Redesigning a minibinder against a ParE-like toxin domain protein

The target, a ParE-like toxin domain-containing protein from Verrucomicrobiota: MTCCVKWRTTLKRDAFDRRFWHDFNRLPAYVQCLAREKFQLWLRDPFHPSMQFKPLVGNVWSVRIGDHYRAVAQKHGDLVVWFWIGTHEDYNNFVRQLR

The starting minibinder, 94 residues long: MRFSGFVIREGKNGVERYLSAEILLEFLESARRSGIPALLRIHARIVKENAEMLSEEDLERVLERLREVAEEFGLDAERAVREVRRAWEEGQRR

Predicted complex (target, then binder):
Amino acid sequence: MTCCVKWRTTLKRDAFDRRFWHDFNRLPAYVQCLAREKFQLWLRDPFHPSMQFKPLVGNVWSVRIGDHYRAVAQKHGDLVVWFWIGTHEDYNNFVRQLR
Amino acid sequence: MRFSGFVIREGKNGVERYLSAEILLEFLESARRSGIPALLRIHARIVKENAEMLSEEDLERVLERLREVAEEFGLDAERAVREVRRAWEEGQRR
């Protein structure tokens, strides 16, 4: 079975970095489920209040996945590229490096 | 349209997706505008991990941009370029 996602061409254009998938696949199964649910909401309504899509620096943005995980993306125009996912602790270290 | 974002390859575990040259160039430009060297290091790693599917022409475009941004930050541009080129070369042998 392939994990090929049908490309949506008009409403929201998201790309996922290869490293993102590597890290995502190593998360506990329940976190993967939470992340999929979060991205389904993102695709339907990216401005939904529960998304908590927040800027970090420049074009880099983050979102919460449950209580203990975060995902990070680069936003350029209407393209959003998800390039990081990890624990809240690793996220705090990531953010500290951005100063 | 450069918007598609992916280069597709059949792999051992099904379809593999690589970021296109256009997206990699956008990552480097975003790092440049930020002025934050740590962000360039993060994005250079992403470039390296996606390099193997680039054409030689696209590789050279990406490497030139990487060199320019690294030099602007006062970082070791030649090391950065060498690491990405090595990853590309290794990918070509597979």

The site centres on target strands bearing hydrophobic V60, L79, V81 and F83 beside polar Q74 and H76. Target D17, R18 and R19 form a charged patch, and target F94, Q97 and L98 contribute a C-terminal surface. The binder engages mainly through its first two helices. Nothing here is measured: both structures and outcomes are computed predictions.

Each mutant is compared with the parent sequence, the best design up to that point. Residues belong to the binder unless marked as the target's.

1. H43M+N50Y changes helix 2, where H43 rests on target F83 and N50 hydrogen-bonds to target D17. Swapping in this pair is predicted to weaken binding, so the parent stays. The mutant cannot be placed reliably on the target; losing the asparagine's hydrogen bond is one plausible cause.

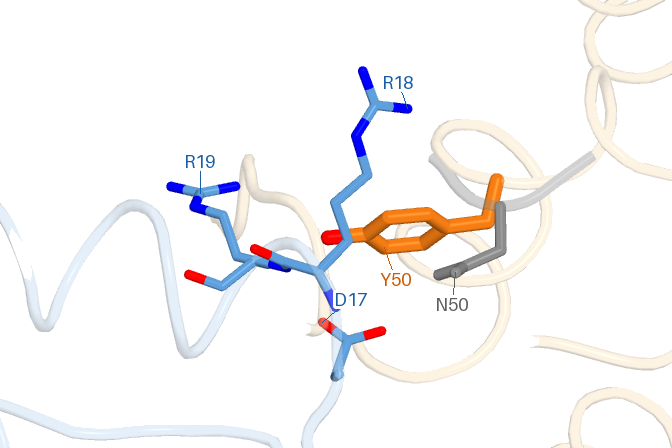
N50Y near target D17, R18 and R19, with the mutant overlaid on the parent's pose, the old side chain gray, the new one orange and target residues blue. The close-ups each come from a single predicted structure, whose polar contacts are dashed; the text follows the consensus of the predictions, so the two can differ.

2. F6W+R33V replaces F6, on strand 1 against target A15, and R33, which grazes target N59 and H76 from helix 1. The mutant is modelled as neither stronger nor weaker and is set aside. Neither new residue holds a steady contact, suggesting that the old contacts contribute little.

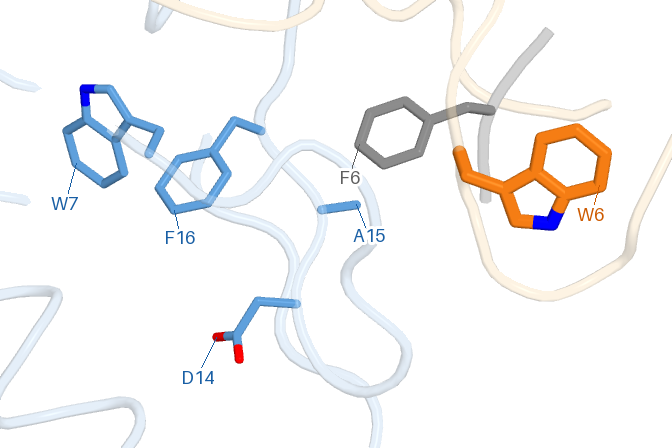
F6W beside target W7, D14, A15 and F16.

3. S4Y+F27A alters a loop serine without steady contacts and F27, which lies against target Q74, V81 and F83 from helix 1. Relative to the parent sequence, this makes a poorer predicted binder, which is dropped. No dependable binding geometry emerges, perhaps because alanine leaves the hydrophobic patch uncovered.

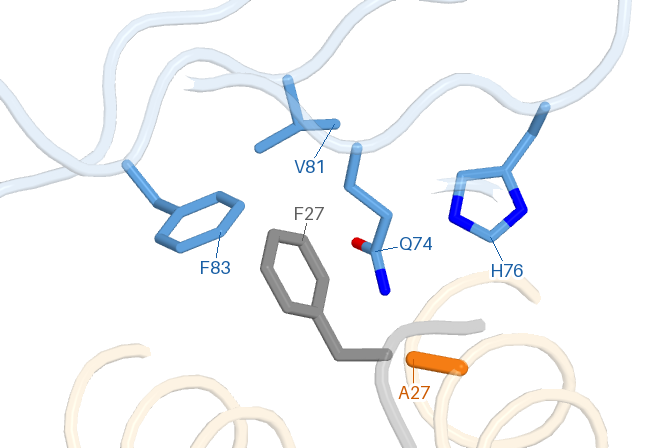
F27A facing target Q74, H76, V81 and F83.

4. F3P+R33Y replaces F3, a loop residue with no regular partner, and the lightly engaged R33. Swapping these in should leave binding about equal, and the parent stays. Neither new residue engages steadily. The binder shifts, bringing F6 to target F16 and H43 to target Q74 but breaking Y18's hydrogen bond to target R18, changes that may cancel.

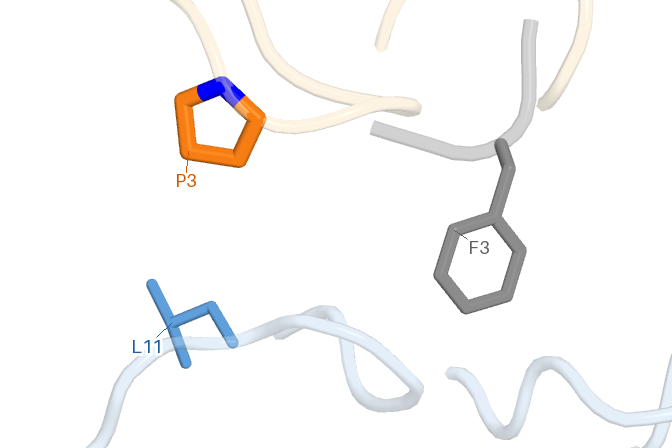
F3P near target L11, with the parent overlaid on the new pose.

5. L39A+I46M changes two helix 2 residues: L39 touches target V60 and L98, and I46 touches target F83. The mutant is computed to be the weaker binder and is discarded. Its placement is uncertain, but a shortened side chain and a more flexible one could each loosen hydrophobic packing.

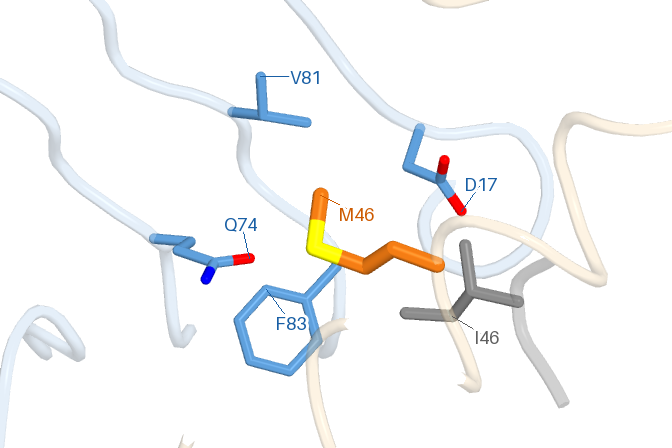
I46M among target D17, Q74, V81 and F83.

6. F6Q+E49D+E71R involves F6 at target A15, E71 off the interface in helix 3, and E49 in helix 2. E49 hydrogen-bonds through backbone to target R18, forms a salt bridge with target R19 and sits near the like-charged target D17. Relative to the parent sequence, the trio makes a far better predicted binder and is carried forward. Q6 still touches target A15, D49 keeps the backbone bond without the salt bridge, and R71 makes no steady contact. These contacts do not explain the gain.

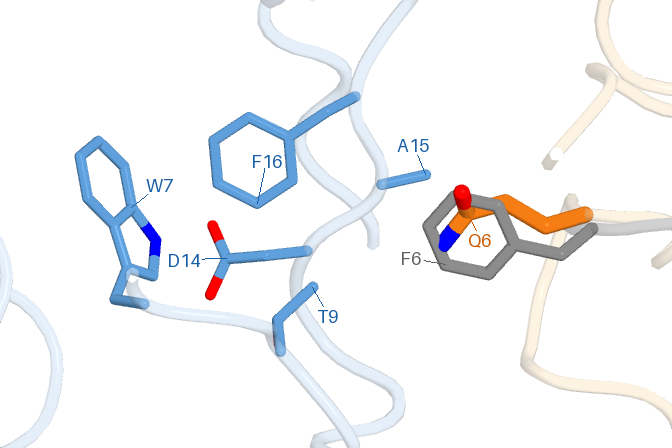
F6Q beside target D14, A15 and F16.

7. F27L+R33E replaces the ring over target Q74, V81 and F83, along with an arginine now lacking steady contacts. Swapping in both is predicted to strengthen binding, giving a new parent sequence. L27 retains target Q74 and V81, while E33 hydrogen-bonds to target H76. E26 and S30 gain packing as L19, I23 and A38 lose some, so helix 1 may be seated more favorably.

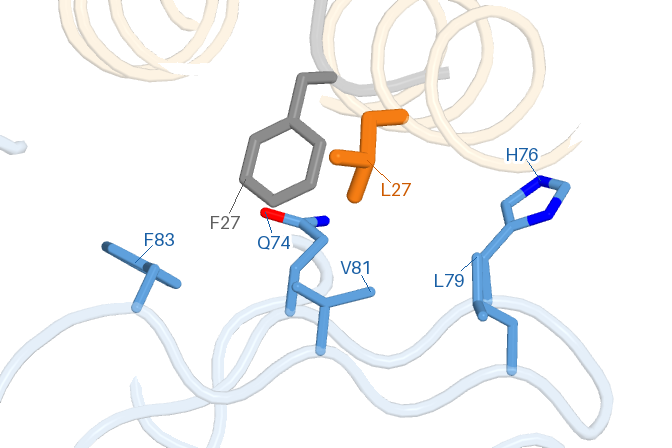
F27L facing target Q74, L79, V81 and F83.

8. E16D+S30E alters E16, which brushes target R18 from strand 2, and S30 in helix 1, which hydrogen-bonds to target N59 and Q74 and touches target H76. The mutant is modelled as neither stronger nor weaker and is not kept. In a shifted pose, E30 bonds to target Q74 and H76, while E26 and E33 lose their bonds to that histidine. The glutamates may simply compete for one partner.

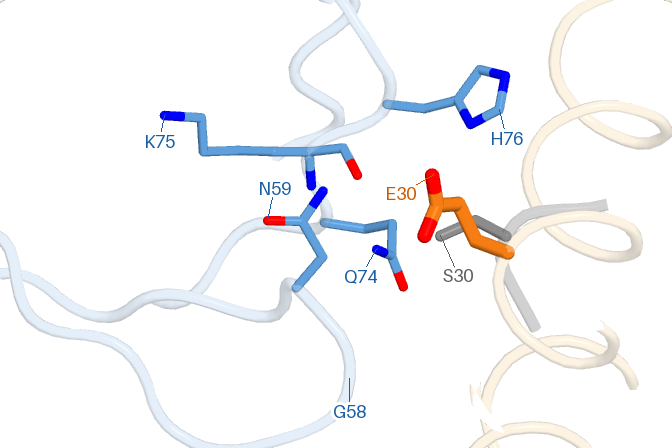
S30E near target N59, Q74 and H76.

9. Q6F+N50Q restores phenylalanine beside target A15 and lengthens the amide bonded to target D17. Relative to the parent sequence, the pair makes a much poorer predicted binder and is rejected. No reliable complex is obtained. The bond to target D17 may require asparagine's exact reach, although Q6F could also contribute.

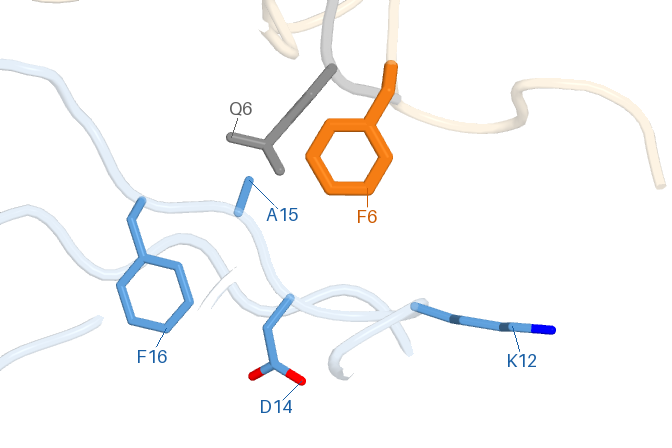
Q6F near target K12, D14, A15 and F16.

10. S30L+I46Y replaces the serine bonded to target N59 and Q74 and the isoleucine against target D17 and F83. Swapping these in is expected to weaken binding greatly, so the parent stays. The binder's position is unresolved. Leucine cannot make serine's side-chain hydrogen bonds, and tyrosine may crowd the interface.

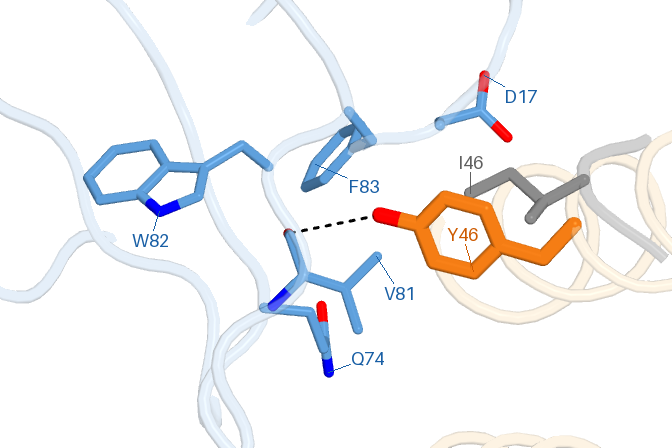
I46Y among target D17, Q74, V81 and F83.

11. A38Q+H43Q+N50G spans helix 2, where A38 touches target L98, H43 hydrogen-bonds to target Q74, and N50 to target D17. The mutant is computed to be far weaker and is dropped. The pose moves: Q38 bonds to the backbone of target L98 and Q43 to target Q74, but S30 loses target Q74 and G50 holds nothing. All three mutants replacing N50 so far fare worse, which points to its hydrogen bond without isolating it.

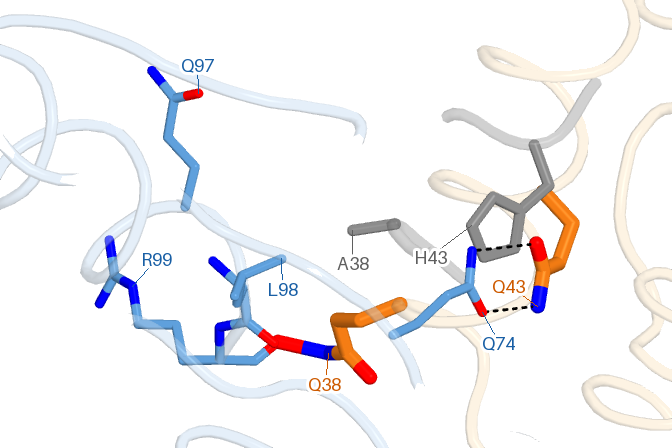
A38Q+H43Q with target Q74, Q97, L98 and R99.

12. Q6F+I36V changes Q6, against target A15, and loop residue I36, against target V57 and L98. Relative to the parent sequence, this makes a poorer predicted binder, which is not retained. F6 has no steady partner and V36 reaches only target V57, so either loss could matter. The drop is smaller than in mutant 9, hinting that N50Q does harm there.

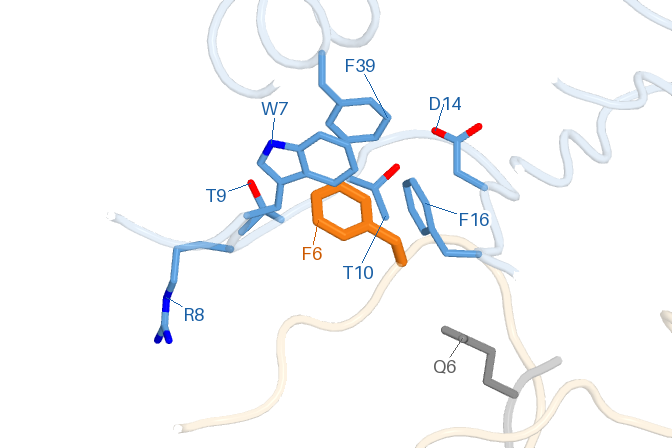
Q6F near target W7, D14 and F16, with the parent overlaid on the new pose.

13. R17A+L19D+I46V alters I46, on target D17 and F83, and two loosely engaged strand 2 residues: R17 near target R18, and L19 near target A15, F16, D17 and V81. Swapping in all three is predicted to weaken binding sharply, and the parent stays. The binder shifts, V46 loses target F83, and Y18 loses target R18. Reduced packing, or repulsion between D19 and target D17, could be responsible.

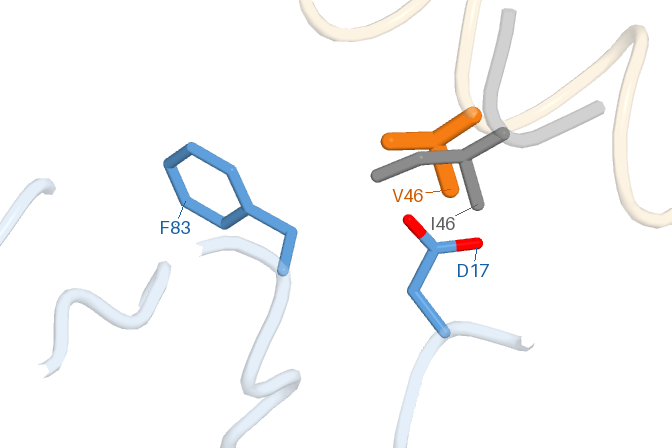
I46V beside target D17 and F83.

14. L27W+S34L+A38Q enlarges L27, on target Q74 and V81; S34, skimming target G58 from helix 1; and A38, on target L98. The mutant is modelled as much the weaker binder and is discarded. W27 adds target H76 and F83, L34 meets target G58, and Q38 meets target Q97. However, the pose shifts and E26, S30 and H43 lose packing, suggesting that the added bulk displaces its neighbours.

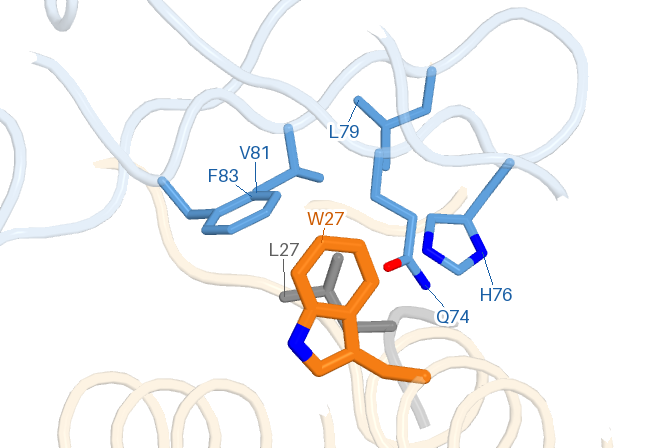
L27W facing target Q74, H76, V81 and F83.

15. E26R+I36T replaces I36, on target V57 and L98, and helix 1's E26, which forms a salt bridge with target R13, hydrogen-bonds to target H76 and touches target L79. Relative to the parent sequence, the pair makes a poorer predicted binder and is dropped. R26 keeps the packing but neither polar bond, T36 makes only glancing contact, and E33 loses its bond to target H76. Both charge reversal and lost hydrophobic contact are plausible causes.

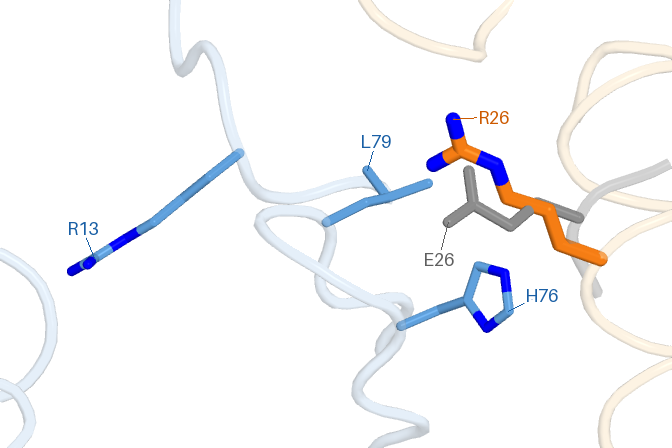
E26R with target R13, H76 and L79.

16. S4E+H43Y+I46Y changes the unengaged S4, the histidine bonded to target Q74, and the isoleucine on target D17 and F83. Swapping these in is expected to leave a far weaker binder, so the parent stays. No trustworthy pose results. As in mutant 10, tyrosine may be too bulky at position 46, though it is never tested alone.

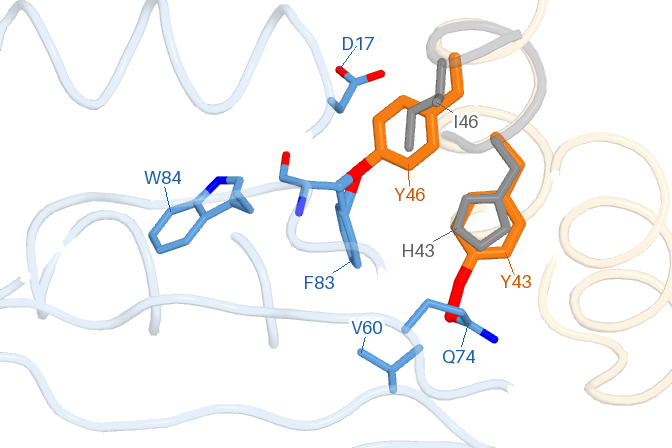
H43Y+I46Y among target D17, V60, Q74 and F83.

17. V15P+A38S alters a strand 2 valine without steady contacts and the alanine against target L98. The mutant is predicted to be the stronger binder and becomes the parent sequence. S38 hydrogen-bonds to the backbone of target Q97, although S30 loses its bond to target Q74 and E26 its packing against target H76. The new hydroxyl is a likely contributor, but P15, still out of contact, might help by stiffening the binder.

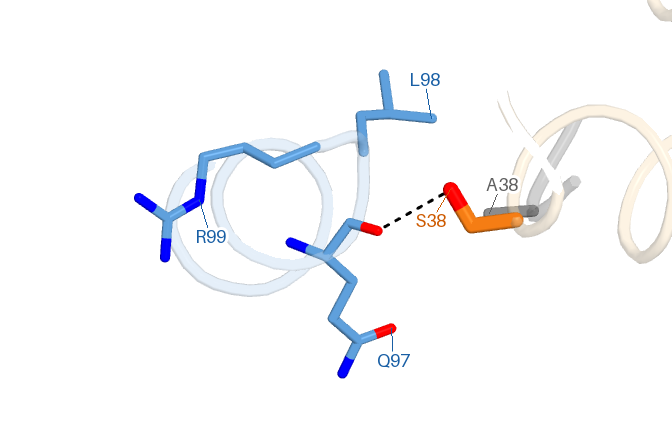
A38S beside target Q97, L98 and R99.

18. E29Q+S30N+D49T replaces E29, which grazes target H76 from helix 1; S30, against target Q74 and H76; and D49, near target D17 and backbone-bonded to target R18. Relative to the parent sequence, this makes a far poorer predicted binder, which is rejected. N30 bonds to target Q74 but leaves target H76, T49 keeps the backbone bond, and E26 loses its salt bridge to target R13. Removing two negative charges near an arginine-rich site may add to the cost.

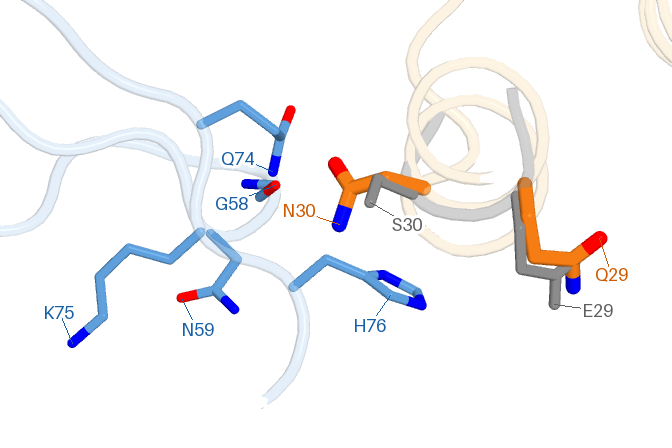
E29Q+S30N near target N59, Q74 and H76.

19. E33R+S38A restores two starting residues, where E33 now only brushes target H76 and S38 bonds to the backbone of target Q97. Swapping them back is predicted to weaken binding greatly, and the parent stays. R33 has no steady partner and A38 lacks the hydrogen bond. The binder also shifts, losing interactions with target R13, A15 and R18, so one or both replaced residues probably help set the whole pose.

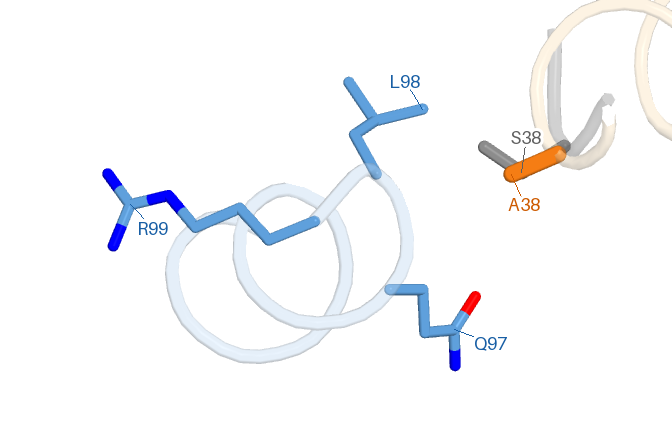
S38A beside target Q97, L98 and R99.

The best design is mutant 17, which carries F6Q+V15P+F27L+R33E+A38S+E49D+E71R. It has a well-defined modelled interface and is predicted to bind far better than the start.

Its sequence: MRFSGQVIREGKNGPERYLSAEILLELLESARESGIPSLLRIHARIVKDNAEMLSEEDLERVLERLREVAREFGLDAERAVREVRRAWEEGQRR

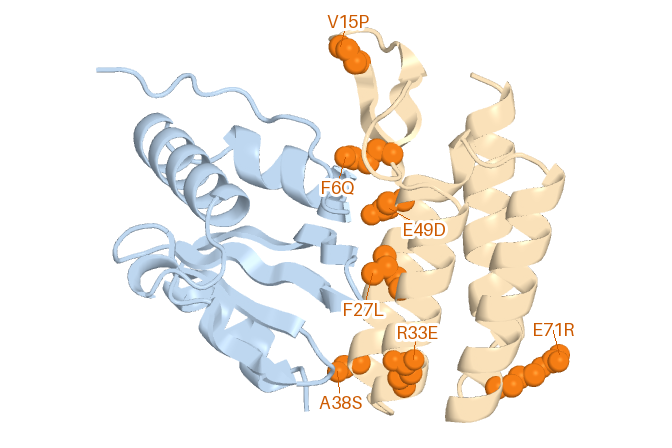
The final complex, with the target pale blue, the binder pale orange and side chains that differ from the start as orange spheres.

What does this target want from a binder? Every mutant combines replacements, so preferences at single positions are inferences. The predictions favor medium-sized aliphatic side chains over the hydrophobic surface: L27 on target V81, I46 on target F83, L39 on target V60 and I36 on target V57. Y18, I23 and I42 also make contacts but are never varied.

Around that core, they favor well-placed polar groups: asparagine at 50 for target D17, glutamate at 26 for target R13 and H76, histidine at 43 for target Q74, and serine at 38 for the backbone of target Q97. Q6, E33 and D49 accompany predicted gains, while position 30 accepts serine or glutamate. The predictions disfavor large aromatics at 43 and 46, tryptophan at 27, alanine at 27 or 39, shorter side chains at 36 and 46, and any replacement of N50, as well as arginine at 26 or aspartate at 19, where each would face a like charge on the target.